The target is a crystallin from Actinomycetes, possibly a single domain of it: MTGRRAATTLWRPTGPTELALVRELDWRAWPPRLPEQPIFYPVLNEDYAVRIARDWNVKHDGAGYVTRFDVDTEFLSRYPVRQAGGRTILELWVPAEELDEFNAHIVGEIQVVHEFP

The starting binder is a nanobody, numbered sequentially along its chain: QLQLVETGGGLVKPGGSLRLSCVVSGFTVSDHPMAWVRQAPGKELEWVSTIFQEFGARYYEDSVRGRFTISTDNAKNTLYLQMSSLKPEDTAVYYCARQYGMYPIFAESYDPWGQGTQVTVSS

The two are predicted to dock like this:
Amino acid sequence: MTGRRAATTLWRPTGPTELALVRELDWRAWPPRLPEQPIFYPVLNEDYAVRIARDWNVKHDGAGYVTRFDVDTEFLSRYPVRQAGGRTILELWVPAEELDEFNAHIVGEIQVVHEFP
Amino acid sequence: QLQLVETGGGLVKPGGSLRLSCVVSGFTVSDHPMAWVRQAPGKELEWVSTIFQEFGARYYEDSVRGRFTISTDNAKNTLYLQMSSLKPEDTAVYYCARQYGMYPIFAESYDPWGQGTQVTVSS
């Protein structure tokens, strides 16, 4: 008997280069981290992701995107929710070496929900 | 109470070096991302560097990469910024701060802040 597990929605602000790699992975996975990027850090609030994409990614990457994806809630329980400011400024910190396992627990596809030129 | 105290600023000629120190009380520097942030007169806050010891991670703004080194001394609960090859563009008040998130662009992502120490790079 198969049961459906609860899923948690996460967001990730990103730039054009990473987004192109996600597209090449059929919108099902995040690409491996570069050696200088030992942490993958999605966020738990869409407005926070919007602020980052608009104010950070546009400046540093030339454009900003907000992506949305769902992950198995039980799997996510291994990662403490990190409050990075006010009550809705929340992140998860996923070690780069765990990203392959994290990707295997993504439910459905990664979707672009905002774009900033 | 949580307190961060920066020292080590001063006047230095271009090409010179300084080491900034940030003595922390009330929390453990190794438990959090810790950052240096600077503000030049009339300009916005500019993130400089972050260290996150849990992941062995050190991050630098592009303009300081290769010239600045962030480090800690956990026994002294102290954060450092070693600055070398200093340029007039590095003139600013330098703050240390506990960084809550991995995105170093928002003032609300830092709490608490130090009082700042002035670095002036001038002939």

All structures and outcomes below are computed predictions, and none has been measured in an experiment.

The binder's Ser109, in CDR3, only grazes target Ala84. Does p.Ser109Gly make a better, worse or equivalent binder?

Equivalent, by prediction, so the starting design remains the current lead. Gly109 also grazes Ala84, and binder Glu61 gains a hydrogen bond to target His60. The serine side chain seems to contribute little.

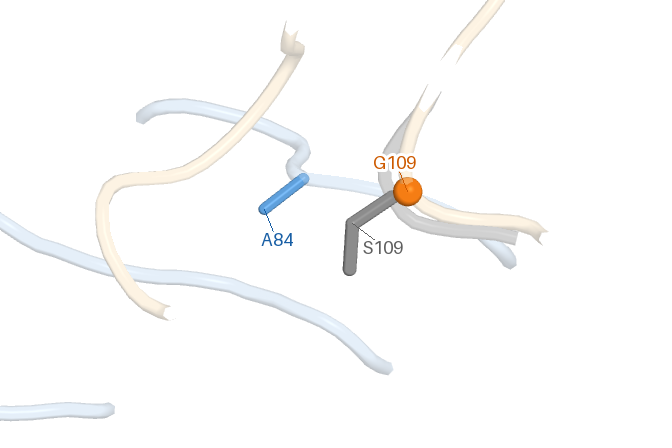
Close-up of p.Ser109Gly, with the old side chain in gray, the new residue in orange and target Ala84 in blue. Here and below, any dashes link polar atoms that lie close in one sampled model; the discussion ignores those that don't recur across predictions.

In CDR2, Phe55 rests against target Ile39, Trp93 and Pro95. Should we expect p.Phe55Met to boost binding?

No, expect a decline. The mutant cannot be placed reliably on the target, so its contacts are unknown. A flat, rigid ring may suit this nonpolar patch better than flexible methionine, and Phe55 stays.

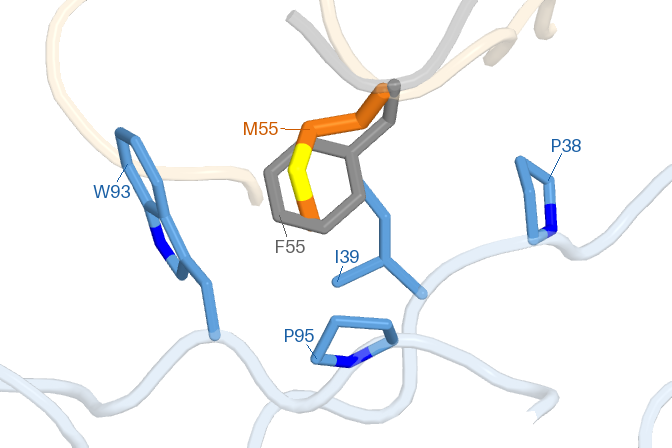
The p.Phe55Met site with target Pro38, Ile39, Trp93 and Pro95.

Tyr103 in CDR3 touches target Pro13, Tyr41, Ile52 and Glu91, and hydrogen-bonds to the Tyr41 backbone. True or false: p.Tyr103Phe weakens binding?

True, it is predicted to weaken, and tyrosine is retained. No trustworthy bound arrangement emerges. Since phenylalanine lacks only the hydroxyl, loss of the hydrogen bond is the likely cause.

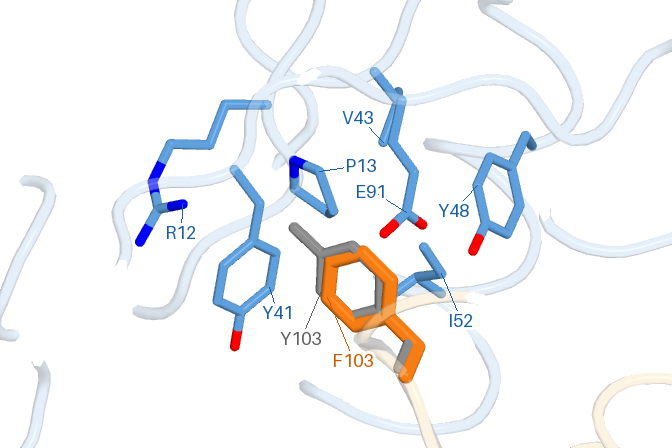
View of p.Tyr103Phe among target residues including Pro13, Tyr41, Ile52 and Glu91.

Phe106 in CDR3 lies against the target's helical residues Tyr48, Arg51 and Ile52. Does p.Phe106Leu favor or disfavor binding?

It is expected to do neither, and the current lead stands. Leu106 keeps Tyr48 and Arg51 and trades Ile52 for target Ile89. Binder Tyr103 gains target Val43, while binder Ile105 loses target Asp55. Another sizable hydrophobic group can apparently stand in for the ring.

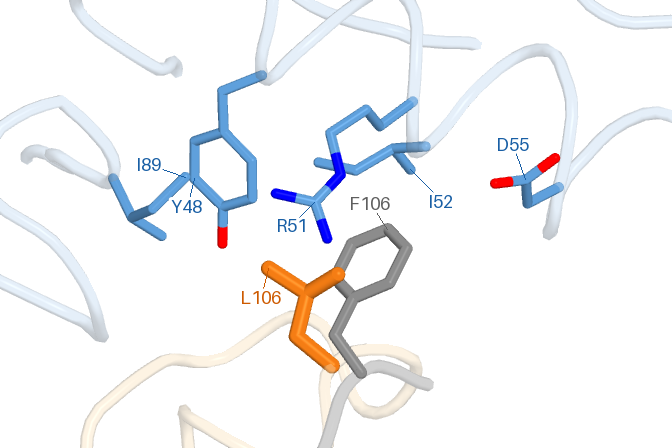
Target Tyr48, Arg51, Ile52, Asp55 and Ile89 around p.Phe106Leu.

Asp31 in CDR1 has no lasting contact with the target, and Tyr100 in CDR3 leans on target Ala84. Is p.Asp31Ser/p.Tyr100Leu favorable or unfavorable for binding?

Favorable, as modelled, and this mutant becomes the current lead. Ser31 likewise makes no stable contact, and Leu100 keeps Ala84. Binder Tyr103 gains target Val43, while binder Ile105 and Phe106 lose target Asp55 and Ile52, respectively. Leucine may fit the Ala84 loop better than a bulky ring, but the effects of the two substitutions cannot be separated.

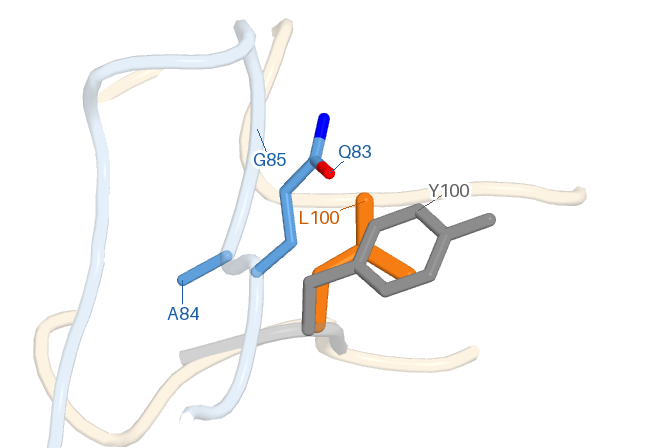
The p.Tyr100Leu substitution beside target Gln83, Ala84 and Gly85.

Gly101 in CDR3 just brushes target Ala84, Glu91 and Trp93. Is binding gained or reduced with p.Gly101Ser?

Reduced, according to the prediction, so glycine stays. Ser101 hydrogen-bonds to target Tyr48 and Glu91, and binder Phe106 regains target Ile52. These gains do not explain the decline. Perhaps the loop needs glycine's backbone freedom, or the new bonds fail to repay the cost of stripping water from polar groups.

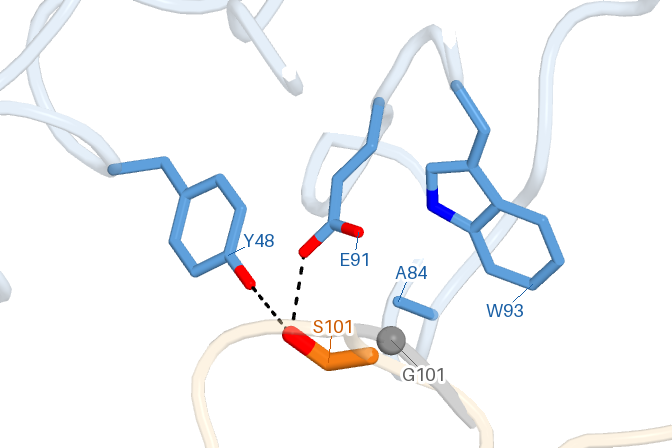
The p.Gly101Ser site with target Tyr48, Ala84, Glu91 and Trp93.

In the current lead, Ser109 of CDR3 hydrogen-bonds to the backbone of target Ala84. Is the p.Ser109Lys mutant a better, worse or equivalent binder?

It is computed to be equivalent and is not adopted. Lys109 lies against Ala84, hydrogen-bonds to target Tyr48 and forms a salt bridge with target Glu91. Immobilizing and desolvating a long, charged side chain may cancel what those contacts offer.

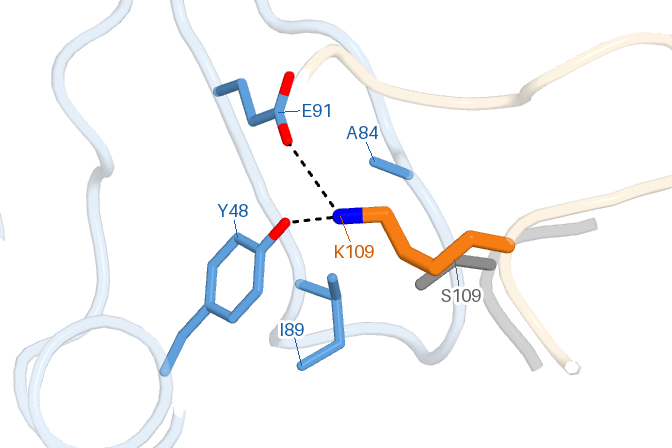
Target Tyr48, Ala84, Ile89 and Glu91 near p.Ser109Lys.

Phe55 in CDR2 now touches target Ile39 and Pro95. Should we expect a boost in binding from p.Phe55Tyr?

Yes, a boost is predicted, and the substitution joins the current lead. Tyr55 holds both contacts and also reaches target Trp93. Binder Arg58 gains a salt bridge to target Glu36, while binder Ala57 leaves target Pro38. Tyrosine preserves the ring that methionine lacks, and its hydroxyl, though it shows no hydrogen bond to the target, may shift how that ring sits.

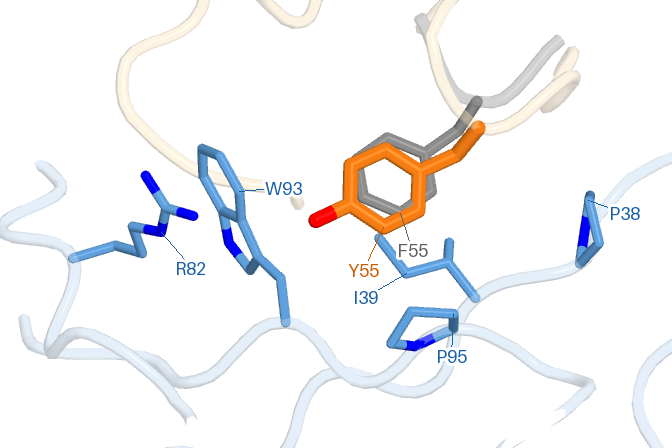
View of p.Phe55Tyr with target Pro38, Ile39, Arg82, Trp93 and Pro95.

Pro33 in CDR1 rests on target Trp93, and Gly56 in CDR2 skims target Glu36 and Pro38. True or false: p.Pro33Asn/p.Gly56Ile makes a weaker binder?

True, predicted binding is far weaker, and the pair is dropped. Asn33 hardly reaches Trp93, and Ile56 finds no steady partner. Binder Arg58 loses its backbone hydrogen bond and salt bridge to Glu36, and framework Trp47 leaves target Trp56, although binder Phe106 regains target Ile52. Proline and glycine both shape loops, so either replacement could be disturbing the fit.

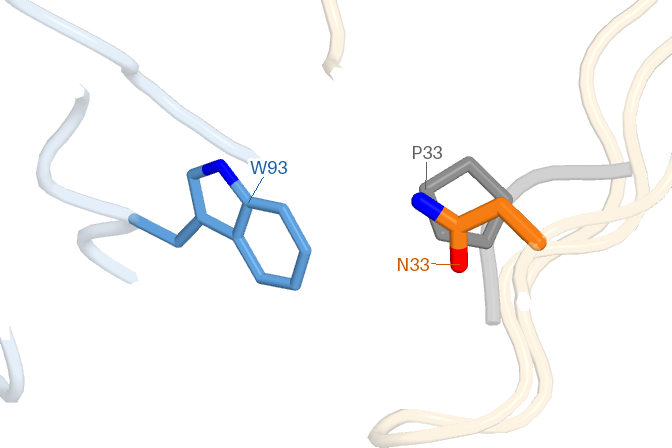
The p.Pro33Asn substitution next to target Trp93.

Leu100 in CDR3 sits against target Ala84. Does p.Leu100Phe work for or against binding?

Against it, in the prediction, so leucine remains. Phe100 still touches Ala84, but binder Phe52 loses target Ile39. The result fits the idea that this target loop accommodates leucine more easily than an aromatic ring.

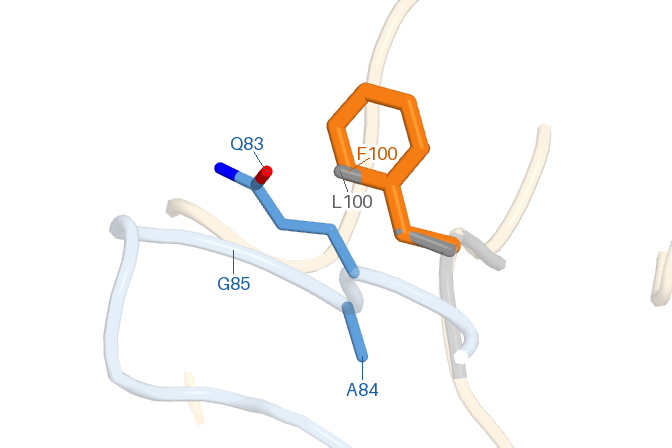
Target Gln83, Ala84 and Gly85 alongside p.Leu100Phe.

Ser109 in CDR3 now makes only glancing contact with target Ala84. Would p.Ser109Asp be favorable or unfavorable?

Neither; its modelled effect is neutral, and the current lead is unchanged. Asp109 touches Ala84 just as lightly. With glycine, lysine and aspartate all tolerated, this position appears largely indifferent to size and charge.

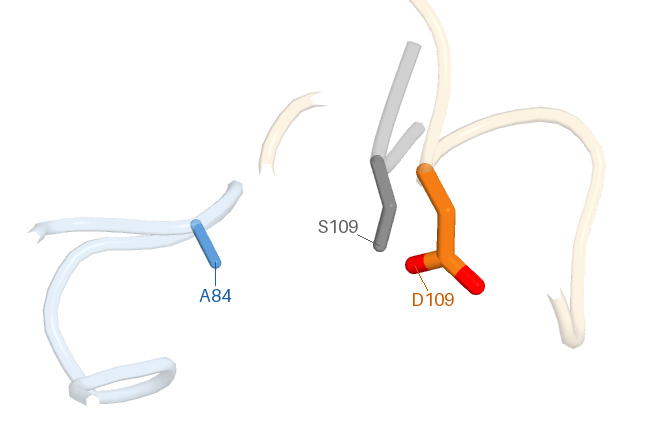
The p.Ser109Asp site beside target Ala84.

Ile105 in CDR3 presses on the target's helical residues Ile52 and Trp56. Does p.Ile105Ala bring a gain or a reduction in binding?

A large gain is predicted, and this mutant becomes the current lead. Ala105 keeps only Trp56, while neighboring binder Phe106 takes up Ile52. Binder Pro33 and Phe52 lose target Trp93 and Ile39, respectively, and binder Arg58 loses its salt bridge to target Glu36. The contacts alone do not explain so large a benefit, but a smaller side chain may let CDR3 settle against the helix with less crowding.

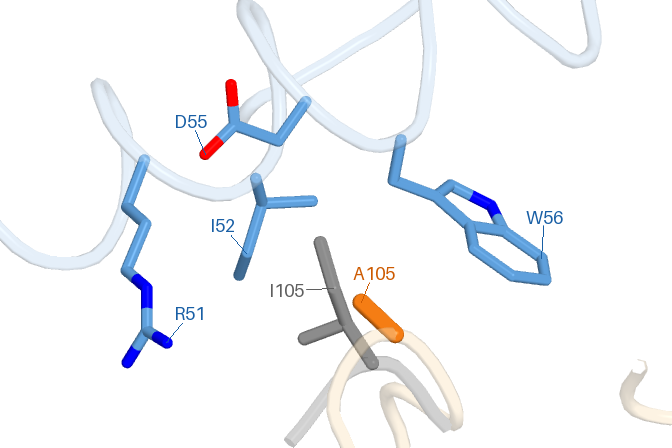
View of p.Ile105Ala with target Arg51, Ile52, Asp55 and Trp56.

Gly56 in CDR2 grazes target Glu36 and Pro38. Tyr103 in CDR3 nestles among target Pro13, Tyr41, Val43, Ile52 and Glu91, hydrogen-bonded to the Tyr41 backbone. Does p.Gly56Trp/p.Tyr103Lys give a better, worse or equivalent binder?

A far worse one, by prediction, and neither substitution is kept. The new tryptophan only brushes Pro38. Lys103 hydrogen-bonds to Tyr41 and touches target Tyr41, Ile52 and Trp56, but gives up Pro13, Val43 and Glu91. Binder Pro33 and Ala57 regain contacts, whereas binder Trp47 leaves target Trp56 and binder Arg58 loses its backbone bond to Glu36. Lysine probably fills the tyrosine's site poorly, though losing the glycine may also matter.

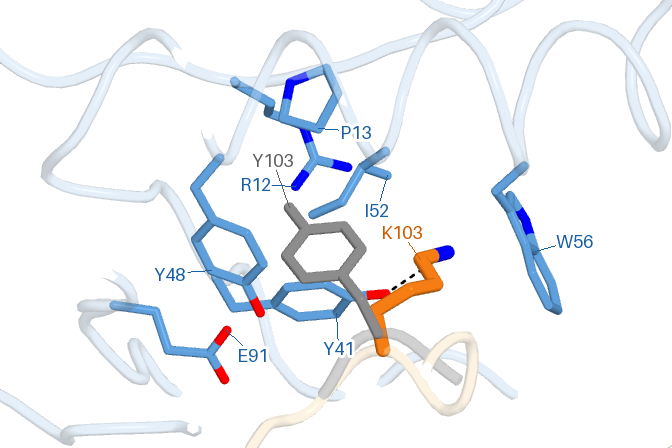
The p.Tyr103Lys substitution among target residues including Pro13, Tyr41, Ile52, Trp56 and Glu91.

Phe106 in CDR3 now covers target Arg51, Ile52 and Asp55. Should we expect p.Phe106Asp to strengthen binding?

No, a decline is expected, and phenylalanine stays. Asp106 forms a salt bridge with Arg51, but binder Glu108 loses its own. The ring's packing disappears and binder Ala105 leaves target Trp56, though binder Phe52 regains target Ile39. The mutant seems to surrender hydrophobic contact merely to exchange one salt bridge for another.

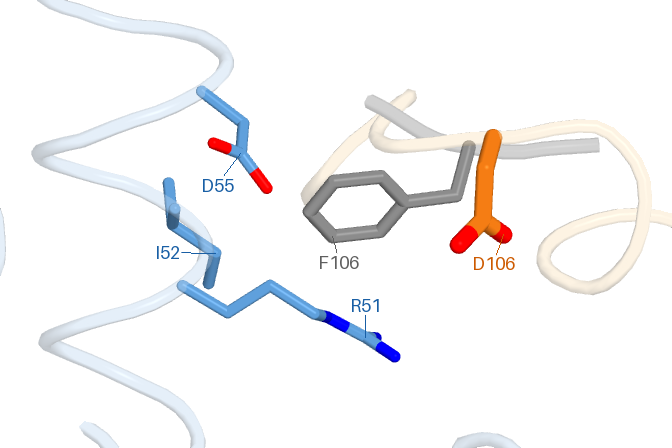
Target Arg51, Ile52 and Asp55 around p.Phe106Asp.

Met102 in CDR3 contacts target Ile39, Tyr41 and Trp93, and its backbone hydrogen-bonds to target Glu91. True or false: p.Met102Val loosens the binder's hold?

True, computed binding falls sharply, so methionine is retained. Val102 preserves those interactions except the one with Ile39. Binder Phe52 picks up Ile39, and the backbone of binder Tyr103 bonds to Glu91. Even so, short, branched valine probably cannot fill the space that methionine reaches.

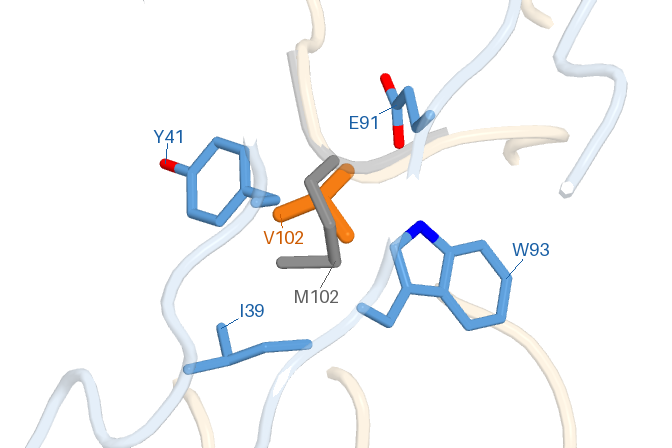
The p.Met102Val site with target Ile39, Tyr41, Glu91 and Trp93.

Phe52 in CDR2 lies on target Trp93, and Leu100 in CDR3 on target Ala84. Does p.Phe52Met/p.Leu100Thr favor or disfavor binding?

It is predicted to disfavor binding strongly, and the current lead stands. Met52 touches target Ile39 and Trp93, Thr100 keeps Ala84, and binder Pro33 and Tyr59 gain target Trp93 and Pro38, respectively. However, binder Tyr55 loses Trp93, binder Trp47 loses target Trp56, and binder Arg58 loses its backbone bond to target Glu36. The missing ring, the smaller and more polar threonine, or both could be responsible.

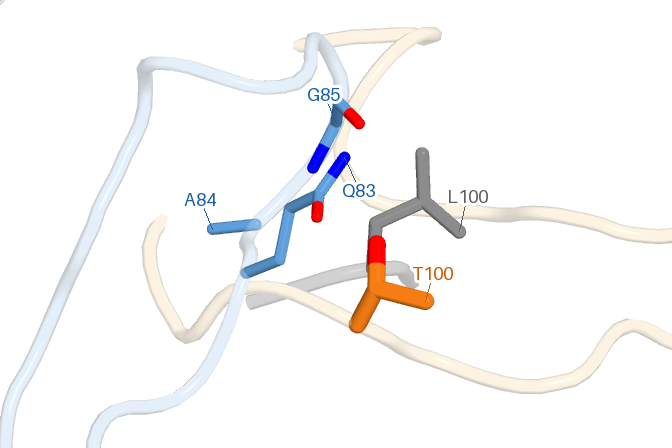
View of p.Leu100Thr with target Gln83, Ala84 and Gly85.

Ala105 in CDR3 touches target Trp56. Is p.Ala105Pro favorable or unfavorable for binding?

Unfavorable, as modelled, so alanine stays. Pro105 still meets Trp56 and binder Pro33 regains target Trp93, which leaves the decline unexplained by contacts. Proline, like isoleucine, is bulkier than alanine and restricts the backbone more, which may hinder the loop's fit.

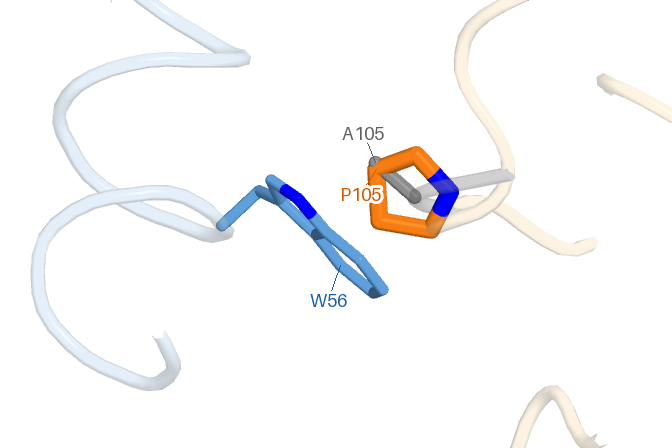
The p.Ala105Pro substitution beside target Trp56.

The best design overall carries p.Asp31Ser/p.Phe55Tyr/p.Tyr100Leu/p.Ile105Ala. It has a confidently modelled interface and is predicted to bind far better than the starting nanobody.

Its sequence is: QLQLVETGGGLVKPGGSLRLSCVVSGFTVSSHPMAWVRQAPGKELEWVSTIFQEYGARYYEDSVRGRFTISTDNAKNTLYLQMSSLKPEDTAVYYCARQLGMYPAFAESYDPWGQGTQVTVSS

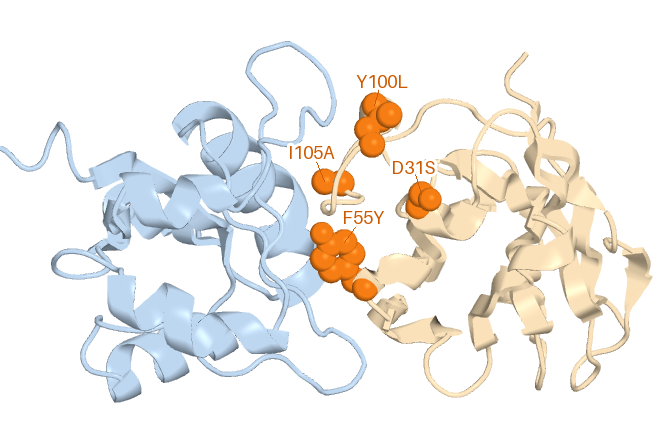
The final complex, with the target in pale blue, the binder in pale orange and side chains that differ from the start as orange spheres.

Against this target, the predictions favor a mostly hydrophobic interface carried by the binder's CDR3. Position 102 does best with methionine's reach across target Ile39, Tyr41 and Trp93, and position 103 with a tyrosine that both packs and bonds to the target's Tyr41 backbone. Along the target helix, they favor a small alanine at binder position 105 and a large nonpolar residue at 106, with binder Glu108 pairing with target Arg51. Leucine is preferred at binder position 100 and glycine at 101. In CDR2, Tyr55 is the best residue tried against target Ile39, Trp93 and Pro95. Support comes from binder Phe52 on target Trp93, binder Trp47 and Pro104 on target Trp56, and the backbone of binder Arg58 on target Glu36.

The predictions argue against shortening the binder's Met102, removing the Tyr103 hydroxyl or the ring at 55, enlarging Ala105, or putting aspartate at 106. Replacing binder Pro33, Phe52 or Gly56 looks risky, although each is changed only in a double mutant. Position 109 offers no predicted gain, and added polar contacts at 101, 106 and 109 bring no improvement, so side chains that fit the surface appear more valuable here than extra hydrogen bonds or salt bridges.